Nanobody substitutions against a bacterial SnoaL-like domain-containing protein

Target sequence: MQPDTAAVTKRFNDAFQRHDPTPIADLVADDCVLEKTSPAPDGARFEGREACVAFWQQIAADRSVSFELEDTIITGERAIVLWRLRFGADGESSVRGVNLTHVRDGKIVESLGYVKGS

Starting nanobody, numbered sequentially rather than by an antibody scheme: EVQLVESGGGLVQPGRSLTLSCAASGFAFSEHSMGWYRQAPGKQRELVAAIYRSEAIYADSVKGRFTISRDNAKNSIYLQMNSLRPEDTALYYCALNIRSLEDGVFYLSQYWGQGTQVTVSS

Structure prediction before any mutation:
């Protein structure tokens, strides 16, 4: 088991569940890349700590949505995080997704986001 | 089209106040969270404050000094910055997430304004 991977993933998930973007910058590597869940087919790609942190902080700070953590699977340096995002008036809209996250040396170096399609 | 236009930046002395404004158009204003971010030269862009309806959050570095507010009739958010310090010097950006399901496809679109410069110096 990689304690850094589980600990980083927990702190990262907590930021979104608590709407507290503060810890995110400390969890992201300088060379981090992410692919967001949209637009199709590939999702937009963000490169570097600045872009990744700004993207994630904006989402974590967004109290108009809620993330429901459905499962977190840790294997080596990888985490698989399954979630449901609720949004819209009174949470009437939702989408289920997964992030495939790579943690190295206590920092997130990659996160690939996918959502269920129609 | 979504447009975010910041204003109200300027040069001020430490300890003084400024109010930033962000005028928004092209989306259902009251349905979305909006926020202020800042970026100093050579530094990472960081969250300053965000607001949804009447609920606000703040970065620890600005709590008690800055207040975010929202006026739905004017489609605007504001940042009241009190007790300004030299470390508050930065380009301040208004920001917005929009989420949608279009033909069963989920989108998350992020928008930023062009920024307004705040300089706190003697």

Nothing here was measured, and all structures and binding effects are computational predictions.

1. The first candidate changed the binder's Ala50 to Tyr in CDR2, where alanine only grazed target Ala61. The predicted call was reduced binding, so the starting design remained the incumbent. No reliable pose emerged for the variant. The space beside the target may have been too small for an aromatic ring.

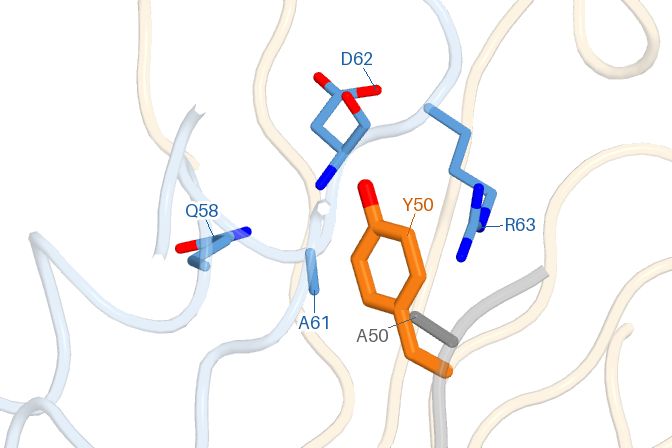
Ala50 to Tyr, with the old side chain in gray, the new one in orange, and target Gln58, Ala61, Asp62 and Arg63 in blue. Throughout, dashed lines are the polar contacts of just the one model drawn; a bond that most other predictions lack is treated as absent in the text.

2. Gly104 to Leu added a branched side chain in CDR3, where glycine brushed target Gly117 and Ser118. With this substitution, engagement was predicted to be severely impaired. The complex could not be modelled with confidence. Leucine may have crowded the end of the target chain or disfavored a loop shape available to glycine.

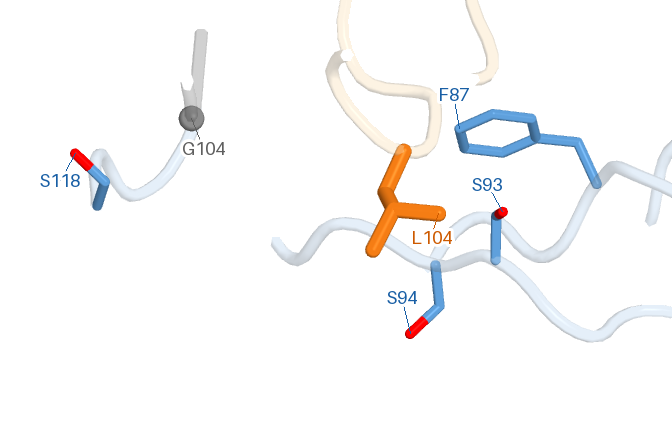
Gly104 to Leu, laid onto the incumbent's pose, with target Phe87, Ser93, Ser94 and Ser118.

3. Gly104 to Tyr put an aromatic ring at the same CDR3 position, beside target Gly117 and Ser118. Predicted binding after the substitution was much weaker, again without a dependable pose. The similar results for leucine and tyrosine suggested that this position needed glycine's small size or backbone freedom.

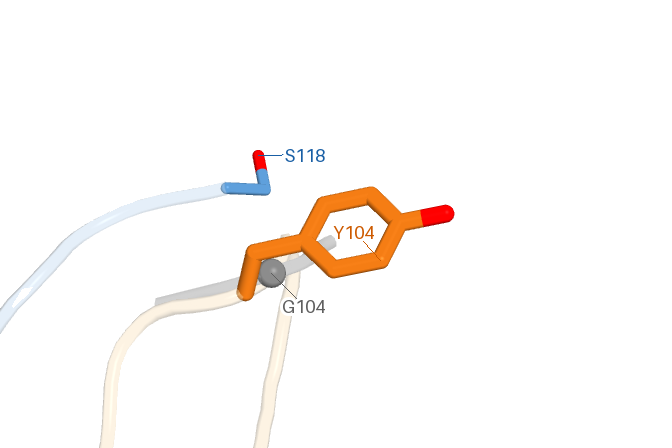
Gly104 to Tyr, with target Ser118.

4. Glu55 to Gly removed a CDR2 side chain that formed a salt bridge with target Arg63. The binder ended up with far worse predicted binding, and its placement was uncertain. Losing the negative charge near the arginine was a plausible cause, although glycine could also have loosened the loop.

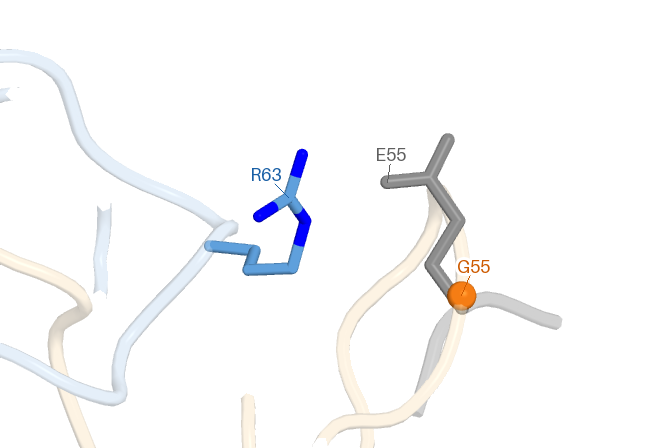
Glu55 to Gly, laid onto the incumbent's pose, with target Arg63.

5. Gln110 to Glu changed a CDR3 residue that lay against target Phe55 and Gln58 and hydrogen-bonded to the latter. Predicted affinity improved over the incumbent, and the substitution was carried forward. Glu110 stayed against target Phe55 but traded Gln58 for contact and a salt bridge with target Lys36. Binder Leu108 also settled against that lysine, while binder Asn97 lost its hydrogen bond to the target's Gln58 backbone. The new charge pair probably outweighed the lost neutral bonds.

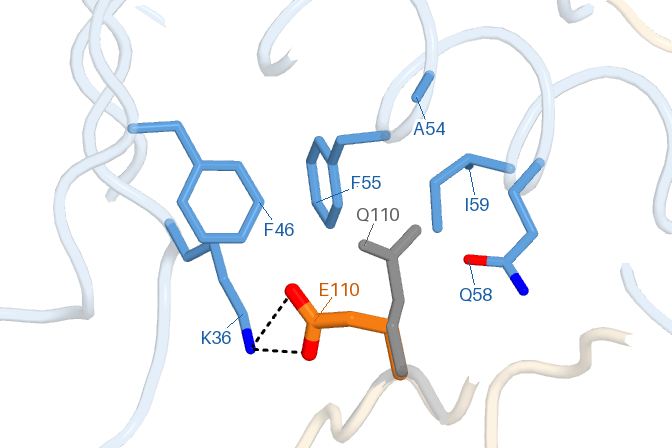
Gln110 to Glu, with target Lys36, Phe55, Gln58 and their neighbors.

6. Leu108 to Gln altered a CDR3 residue that rested on target Lys36, Phe55 and Ile59, its backbone hydrogen-bonded to target Lys36 and Ser38. Computed binding trailed the incumbent's by a wide margin. No trustworthy pose was obtained. A polar amide was probably a poor replacement for leucine against the hydrophobic Phe55 and Ile59.

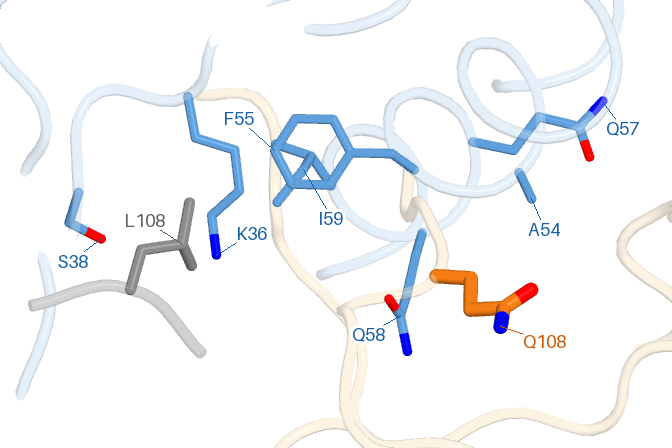
Leu108 to Gln, laid onto the incumbent's pose, with target residues including Lys36, Ser38, Phe55 and Ile59.

7. Next came Tyr111 to Thr, at a CDR3 position in only marginal contact with target Gln58. The predicted call was sharply reduced binding, with no well-defined complex. So slight a contact did not explain the loss. The ring may instead have supported the shape of CDR3.

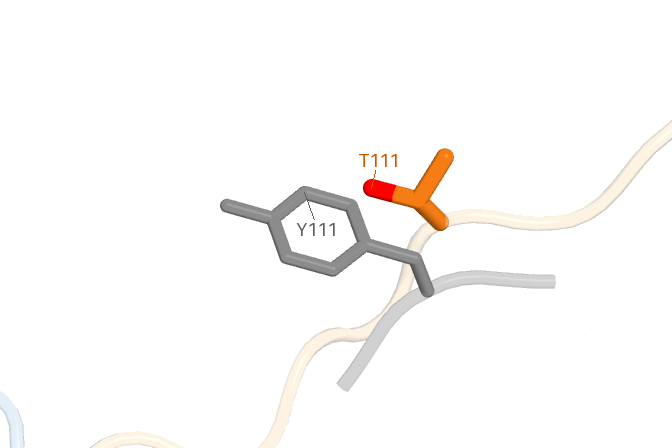
Tyr111 to Thr, with no target residue near enough to be drawn.

8. This candidate combined Phe106 to Leu with Leu108 to Thr in CDR3. Phe106 sat against target Leu85, Phe87, Val95 and Val115, while Leu108 touched target Lys36, Phe55 and Ile59 and bonded through its backbone to Lys36 and Ser38. With both substitutions, engagement was expected to be greatly impaired. The binder could not be placed reliably. Smaller side chains probably covered these hydrophobic surfaces less well, but their separate effects were unresolved.

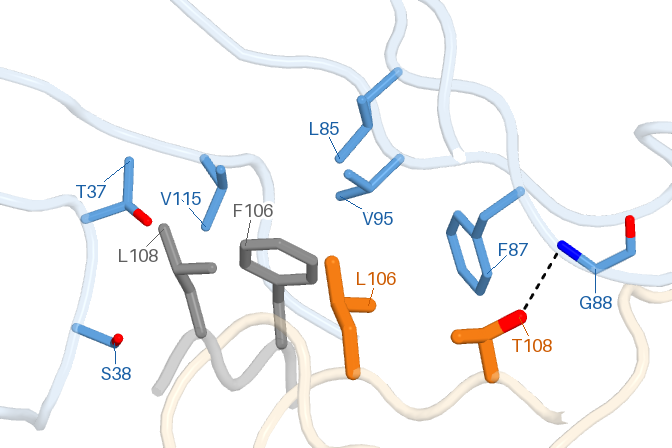
Phe106 to Leu and Leu108 to Thr, with target residues including Ser38, Leu85, Phe87, Val95 and Val115.

9. Arg99 to Tyr replaced a CDR3 residue that formed a salt bridge with target Asp62 and leaned on target Val65 and Phe87. Predicted binding afterward was much stronger, and this candidate became the incumbent. Tyr99 hydrogen-bonded to Asp62, kept the Val65 and Phe87 contacts, and reached target Leu85. Binder Tyr37 and Leu47 lost hydrogen bonds to target Gln58 and Gln57, respectively, and binder Leu108 no longer rested on target Lys36. The ring likely suited the hydrophobic patch better than arginine did, while its hydroxyl still gave the aspartate a partner.

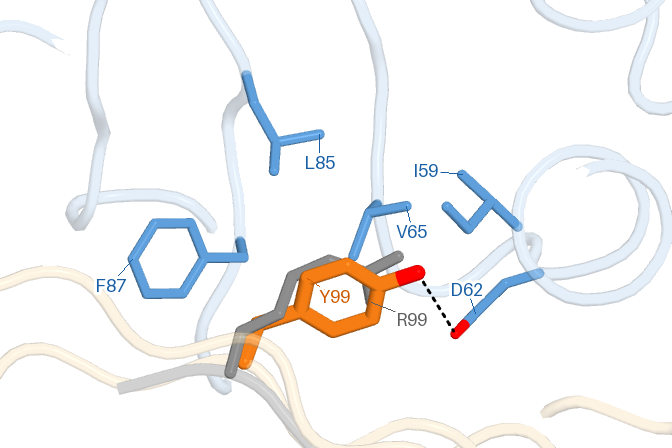
Arg99 to Tyr, with target Ile59, Asp62, Val65, Leu85 and Phe87.

10. Leu96 to Phe and Asn97 to Leu were made together in CDR3. Both original residues hydrogen-bonded to target Gln58, Leu96 through its backbone, and Asn97 also lay against it. Modelled binding fell far behind the incumbent's, and no convincing pose was found. Added bulk at 96, loss of the amide at 97, or both may have disturbed the fit around Gln58.

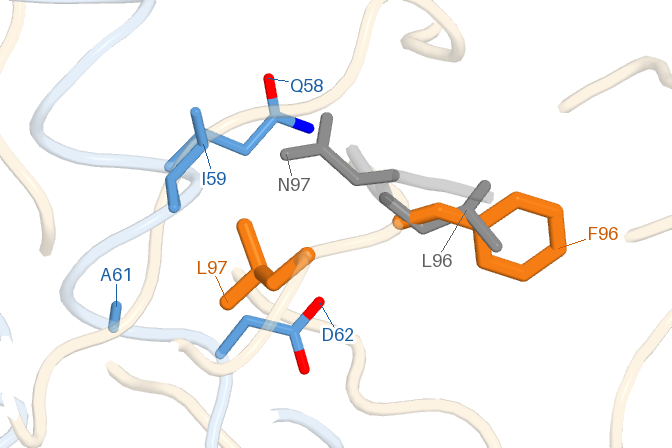
Leu96 to Phe and Asn97 to Leu, laid onto the incumbent's pose, with target Gln58, Ile59, Ala61 and Asp62.

11. His32 to Asn in CDR1 was paired with Ser109 to Asp in CDR3. Neither original residue touched the target consistently. Predicted affinity improved over the incumbent, and both substitutions were kept. The new residues also made no lasting contact, but in the binder's framework Gln44 came against target Glu50 and hydrogen-bonded to its backbone, and Arg45 met target Ala54. An indirect effect on loop shape or binder orientation was possible, and neither substitution could be credited alone.

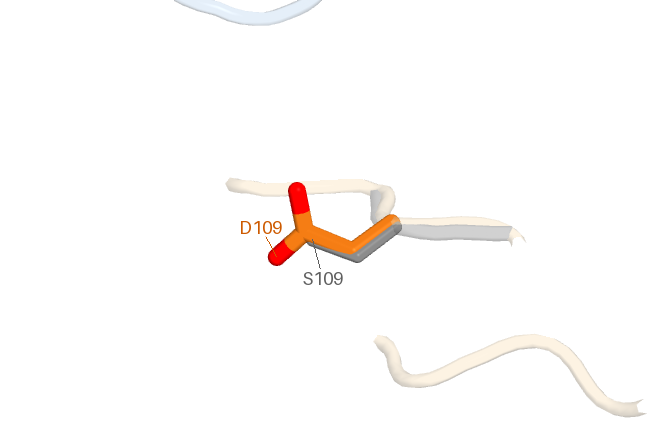
Ser109 to Asp, with no target residue near enough to be drawn.

12. Glu55 to Asp shortened the acidic CDR2 side chain, which by this stage only skimmed target Arg63. Predicted binding resembled that of the incumbent, which stayed in place. Asp55 made similarly faint contact. Set beside the glycine result, this suggested that a nearby negative charge or a less flexible backbone mattered more than a precise salt bridge.

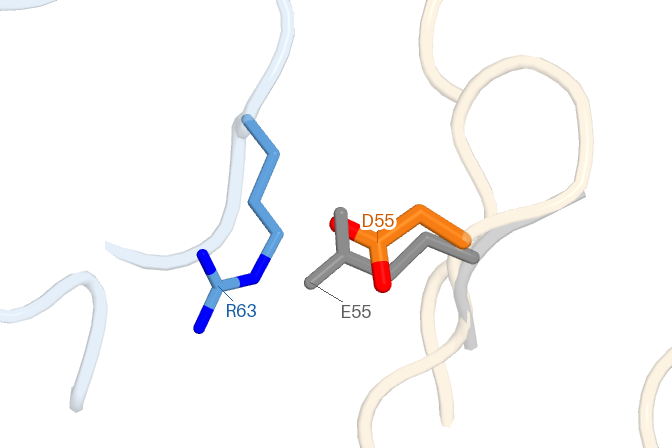
Glu55 to Asp, with target Arg63.

13. Phe106 to Asn exchanged the CDR3 ring lying on target Leu85, Phe87, Val95 and Val115 for a small amide. The predicted call was greatly reduced binding. Asn106 moved to target Ser38 and Pro39 and hydrogen-bonded to the backbone of target Ala40, while binder Tyr107 picked up target Thr37 and Leu85. The framework lost polar links to target Glu50 and contact with target Val53. The rearranged loop apparently could not make up for removing phenylalanine from the hydrophobic patch.

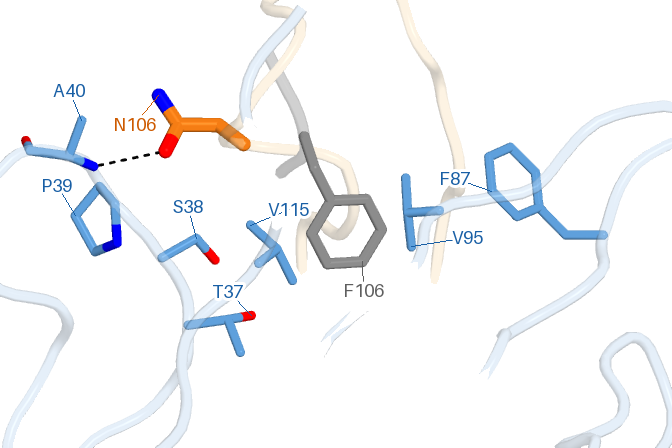
Phe106 to Asn, with target residues including Ser38, Pro39, Ala40, Phe87, Val95 and Val115.

14. Asp109 to Lys and Glu110 to Gln changed adjacent CDR3 residues. Asp109 had no persistent target contact, whereas Glu110 touched target Phe55 and formed the salt bridge with target Lys36. With this pair, engagement was predicted to be heavily impaired. Lys109 stayed off the target, and Gln110 hydrogen-bonded to target Gln58 and the Phe55 backbone. Binder Tyr37 and Asn97 gained hydrogen bonds, but Trp112 lost its bond to target Gln58. The salt bridges to target Lys36 and from binder Arg45 to target Glu50 both disappeared, which probably contributed to the decline.

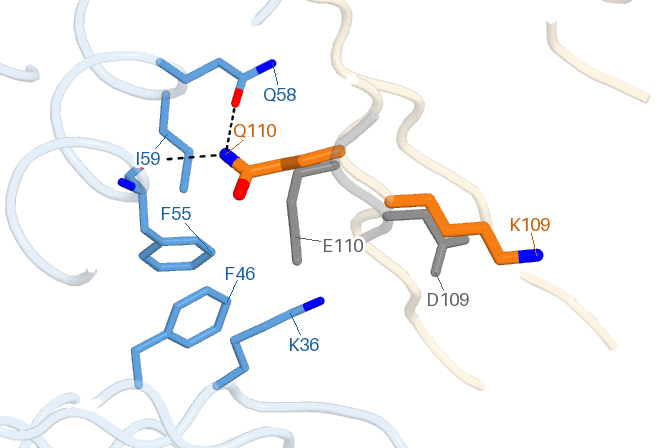
Asp109 to Lys and Glu110 to Gln, with target Lys36, Phe46, Phe55, Gln58 and Ile59.

15. Leu96 to Ile moved the side-chain branch of a CDR3 residue whose backbone hydrogen-bonded to target Gln58. Computed binding after the substitution was weaker. Ile96 kept that bond, and binder Leu47 gained a backbone bond to target Gln57, but binder Gln44 and Arg45 lost contacts with target Glu50, Val53 and Ala54. Branching closer to the backbone may have shifted the base of CDR3 and changed how the framework met the target helix.

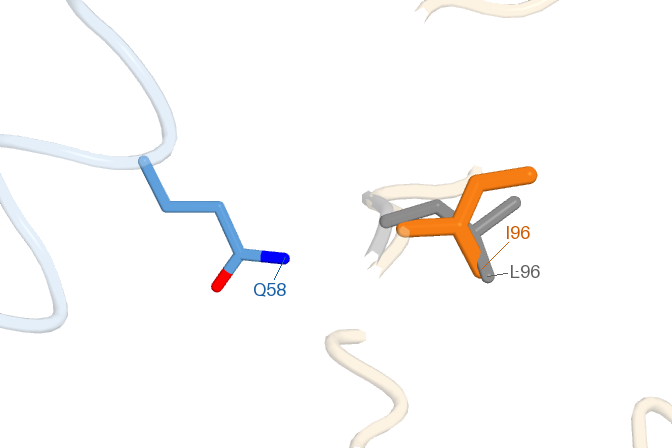
Leu96 to Ile, with target Gln58.

16. Glu110 to Gln was then made alone, neutralizing the CDR3 residue that paired with target Lys36 and touched target Phe55. The binder ended up binding worse in the prediction. Gln110 again bonded to target Gln58 and the Phe55 backbone, and binder Asn97 gained bonds to target Gln58 and Asp62. The Lys36 salt bridge was gone, as were binder Arg45's bridge to target Glu50 and contact with Ala54. This supported the value of an acid at 110, and the larger loss in candidate 14 implied that Lys109 had carried an additional cost.

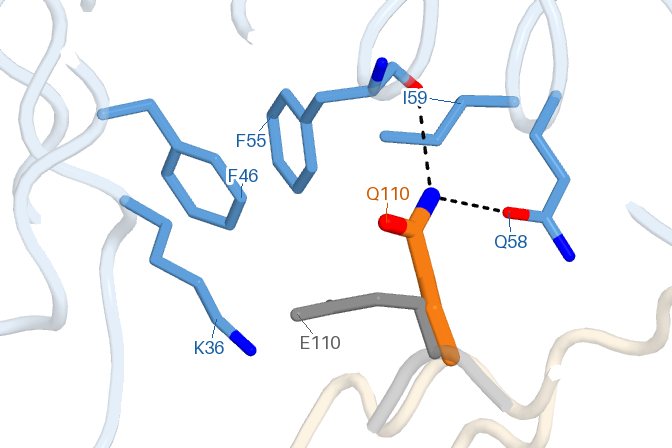
Glu110 to Gln, with target Lys36, Phe46, Phe55, Gln58 and Ile59.

17. Tyr52 to Ser removed a CDR2 ring that lay across target Arg63 and Ser64. Predicted affinity was greatly diminished relative to the incumbent. Ser52 still touched Arg63 and hydrogen-bonded to its backbone, but no longer reached Ser64. Elsewhere the binder gained contacts with target Arg49 and Gln58 and lost others with Val53, Ala54 and Asp62. A small polar residue probably could not replace the ring's broad coverage of this target loop.

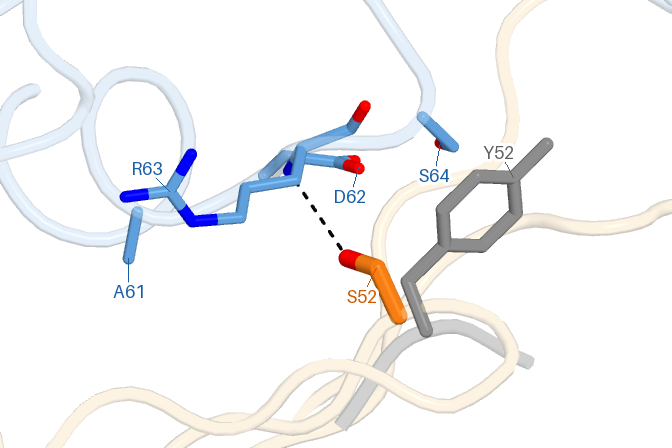
Tyr52 to Ser, with target Ala61, Asp62, Arg63 and Ser64.

18. Asn97 to Leu, this time alone, replaced the CDR3 amide that touched and hydrogen-bonded to target Gln58. Modelled binding trailed that of the incumbent. Leu97 lay against target Gln58 and Ile59 without the hydrogen bond. Binder Leu47 gained a backbone bond to target Gln57, and binder Arg45 left target Ala54. Extra nonpolar contact seemed a poor trade for a polar partner to Gln58.

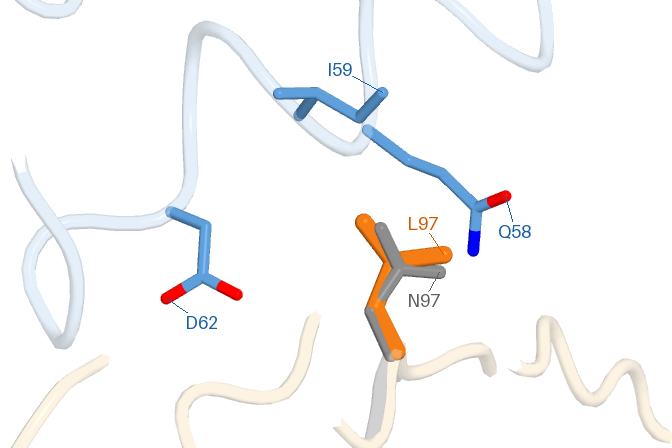
Asn97 to Leu, with target Gln58, Ile59 and Asp62.

19. Ala95 to Ser added a hydroxyl at the start of CDR3, where alanine scarcely reached target Gln58. The predicted call was reduced binding. Ser95 made firmer contact with Gln58, and binder Tyr37 engaged target Gln57, but binder Arg45 lost its salt bridge to target Glu50 and its contact with Ala54. The slightly larger side chain may have nudged the framework away from that part of the helix.

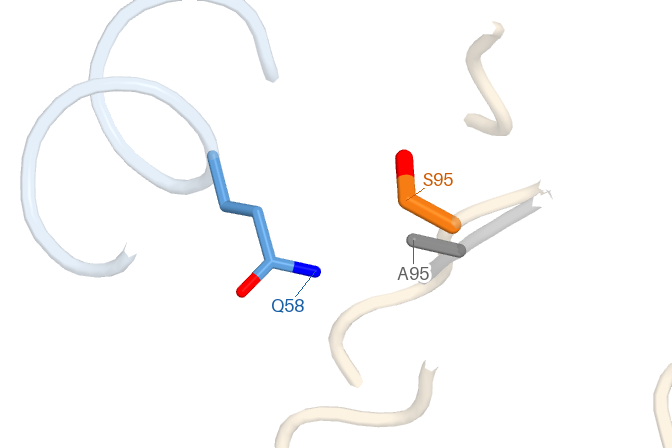
Ala95 to Ser, with target Gln58.

The best design overall was candidate 11, which carried His32 to Asn, Arg99 to Tyr, Ser109 to Asp and Gln110 to Glu. It was predicted to bind far better than the starting nanobody, and its interface was modelled with confidence.

Final sequence: EVQLVESGGGLVQPGRSLTLSCAASGFAFSENSMGWYRQAPGKQRELVAAIYRSEAIYADSVKGRFTISRDNAKNSIYLQMNSLRPEDTALYYCALNIYSLEDGVFYLDEYWGQGTQVTVSS

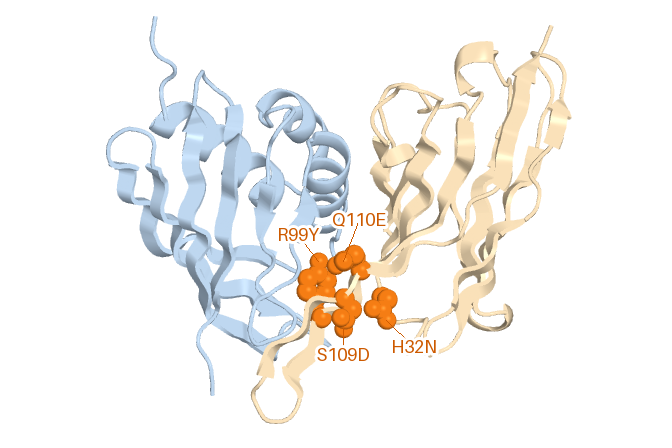
The whole final complex, with the target in pale blue, the binder in pale orange and the side chains that differ from the start as orange spheres.

The predictions favored a binder that covered the target's hydrophobic surfaces with CDR3. Aromatic residues at binder positions 99 and 106 suited the strand patch around target Leu85 and Phe87, with Tyr99 also bonding to target Asp62. Leucine at 108 suited target Phe55 and Ile59. The favored polar partners were an acid at 110 for target Lys36 and an amide at 97 for target Gln58. In CDR2, the predictions favored tyrosine at 52 over target Arg63 and Ser64, and either acidic residue at 55. Binder Asn32 and Asp109 helped as a pair, without steady contact of their own.

The predictions disfavored small or polar replacements at binder positions 52, 106, 108 and 111, bulky side chains at 50 and 104, glycine at 55 and, at least alongside Gln110, lysine at 109. Even conservative substitutions at 95 and 96 lowered predicted binding. Several poorer candidates gained hydrogen bonds while framework Gln44 or Arg45 lost contacts along the target helix at Glu50, Val53 and Ala54, so preserving that fit appeared more useful than adding polar contacts for their own sake.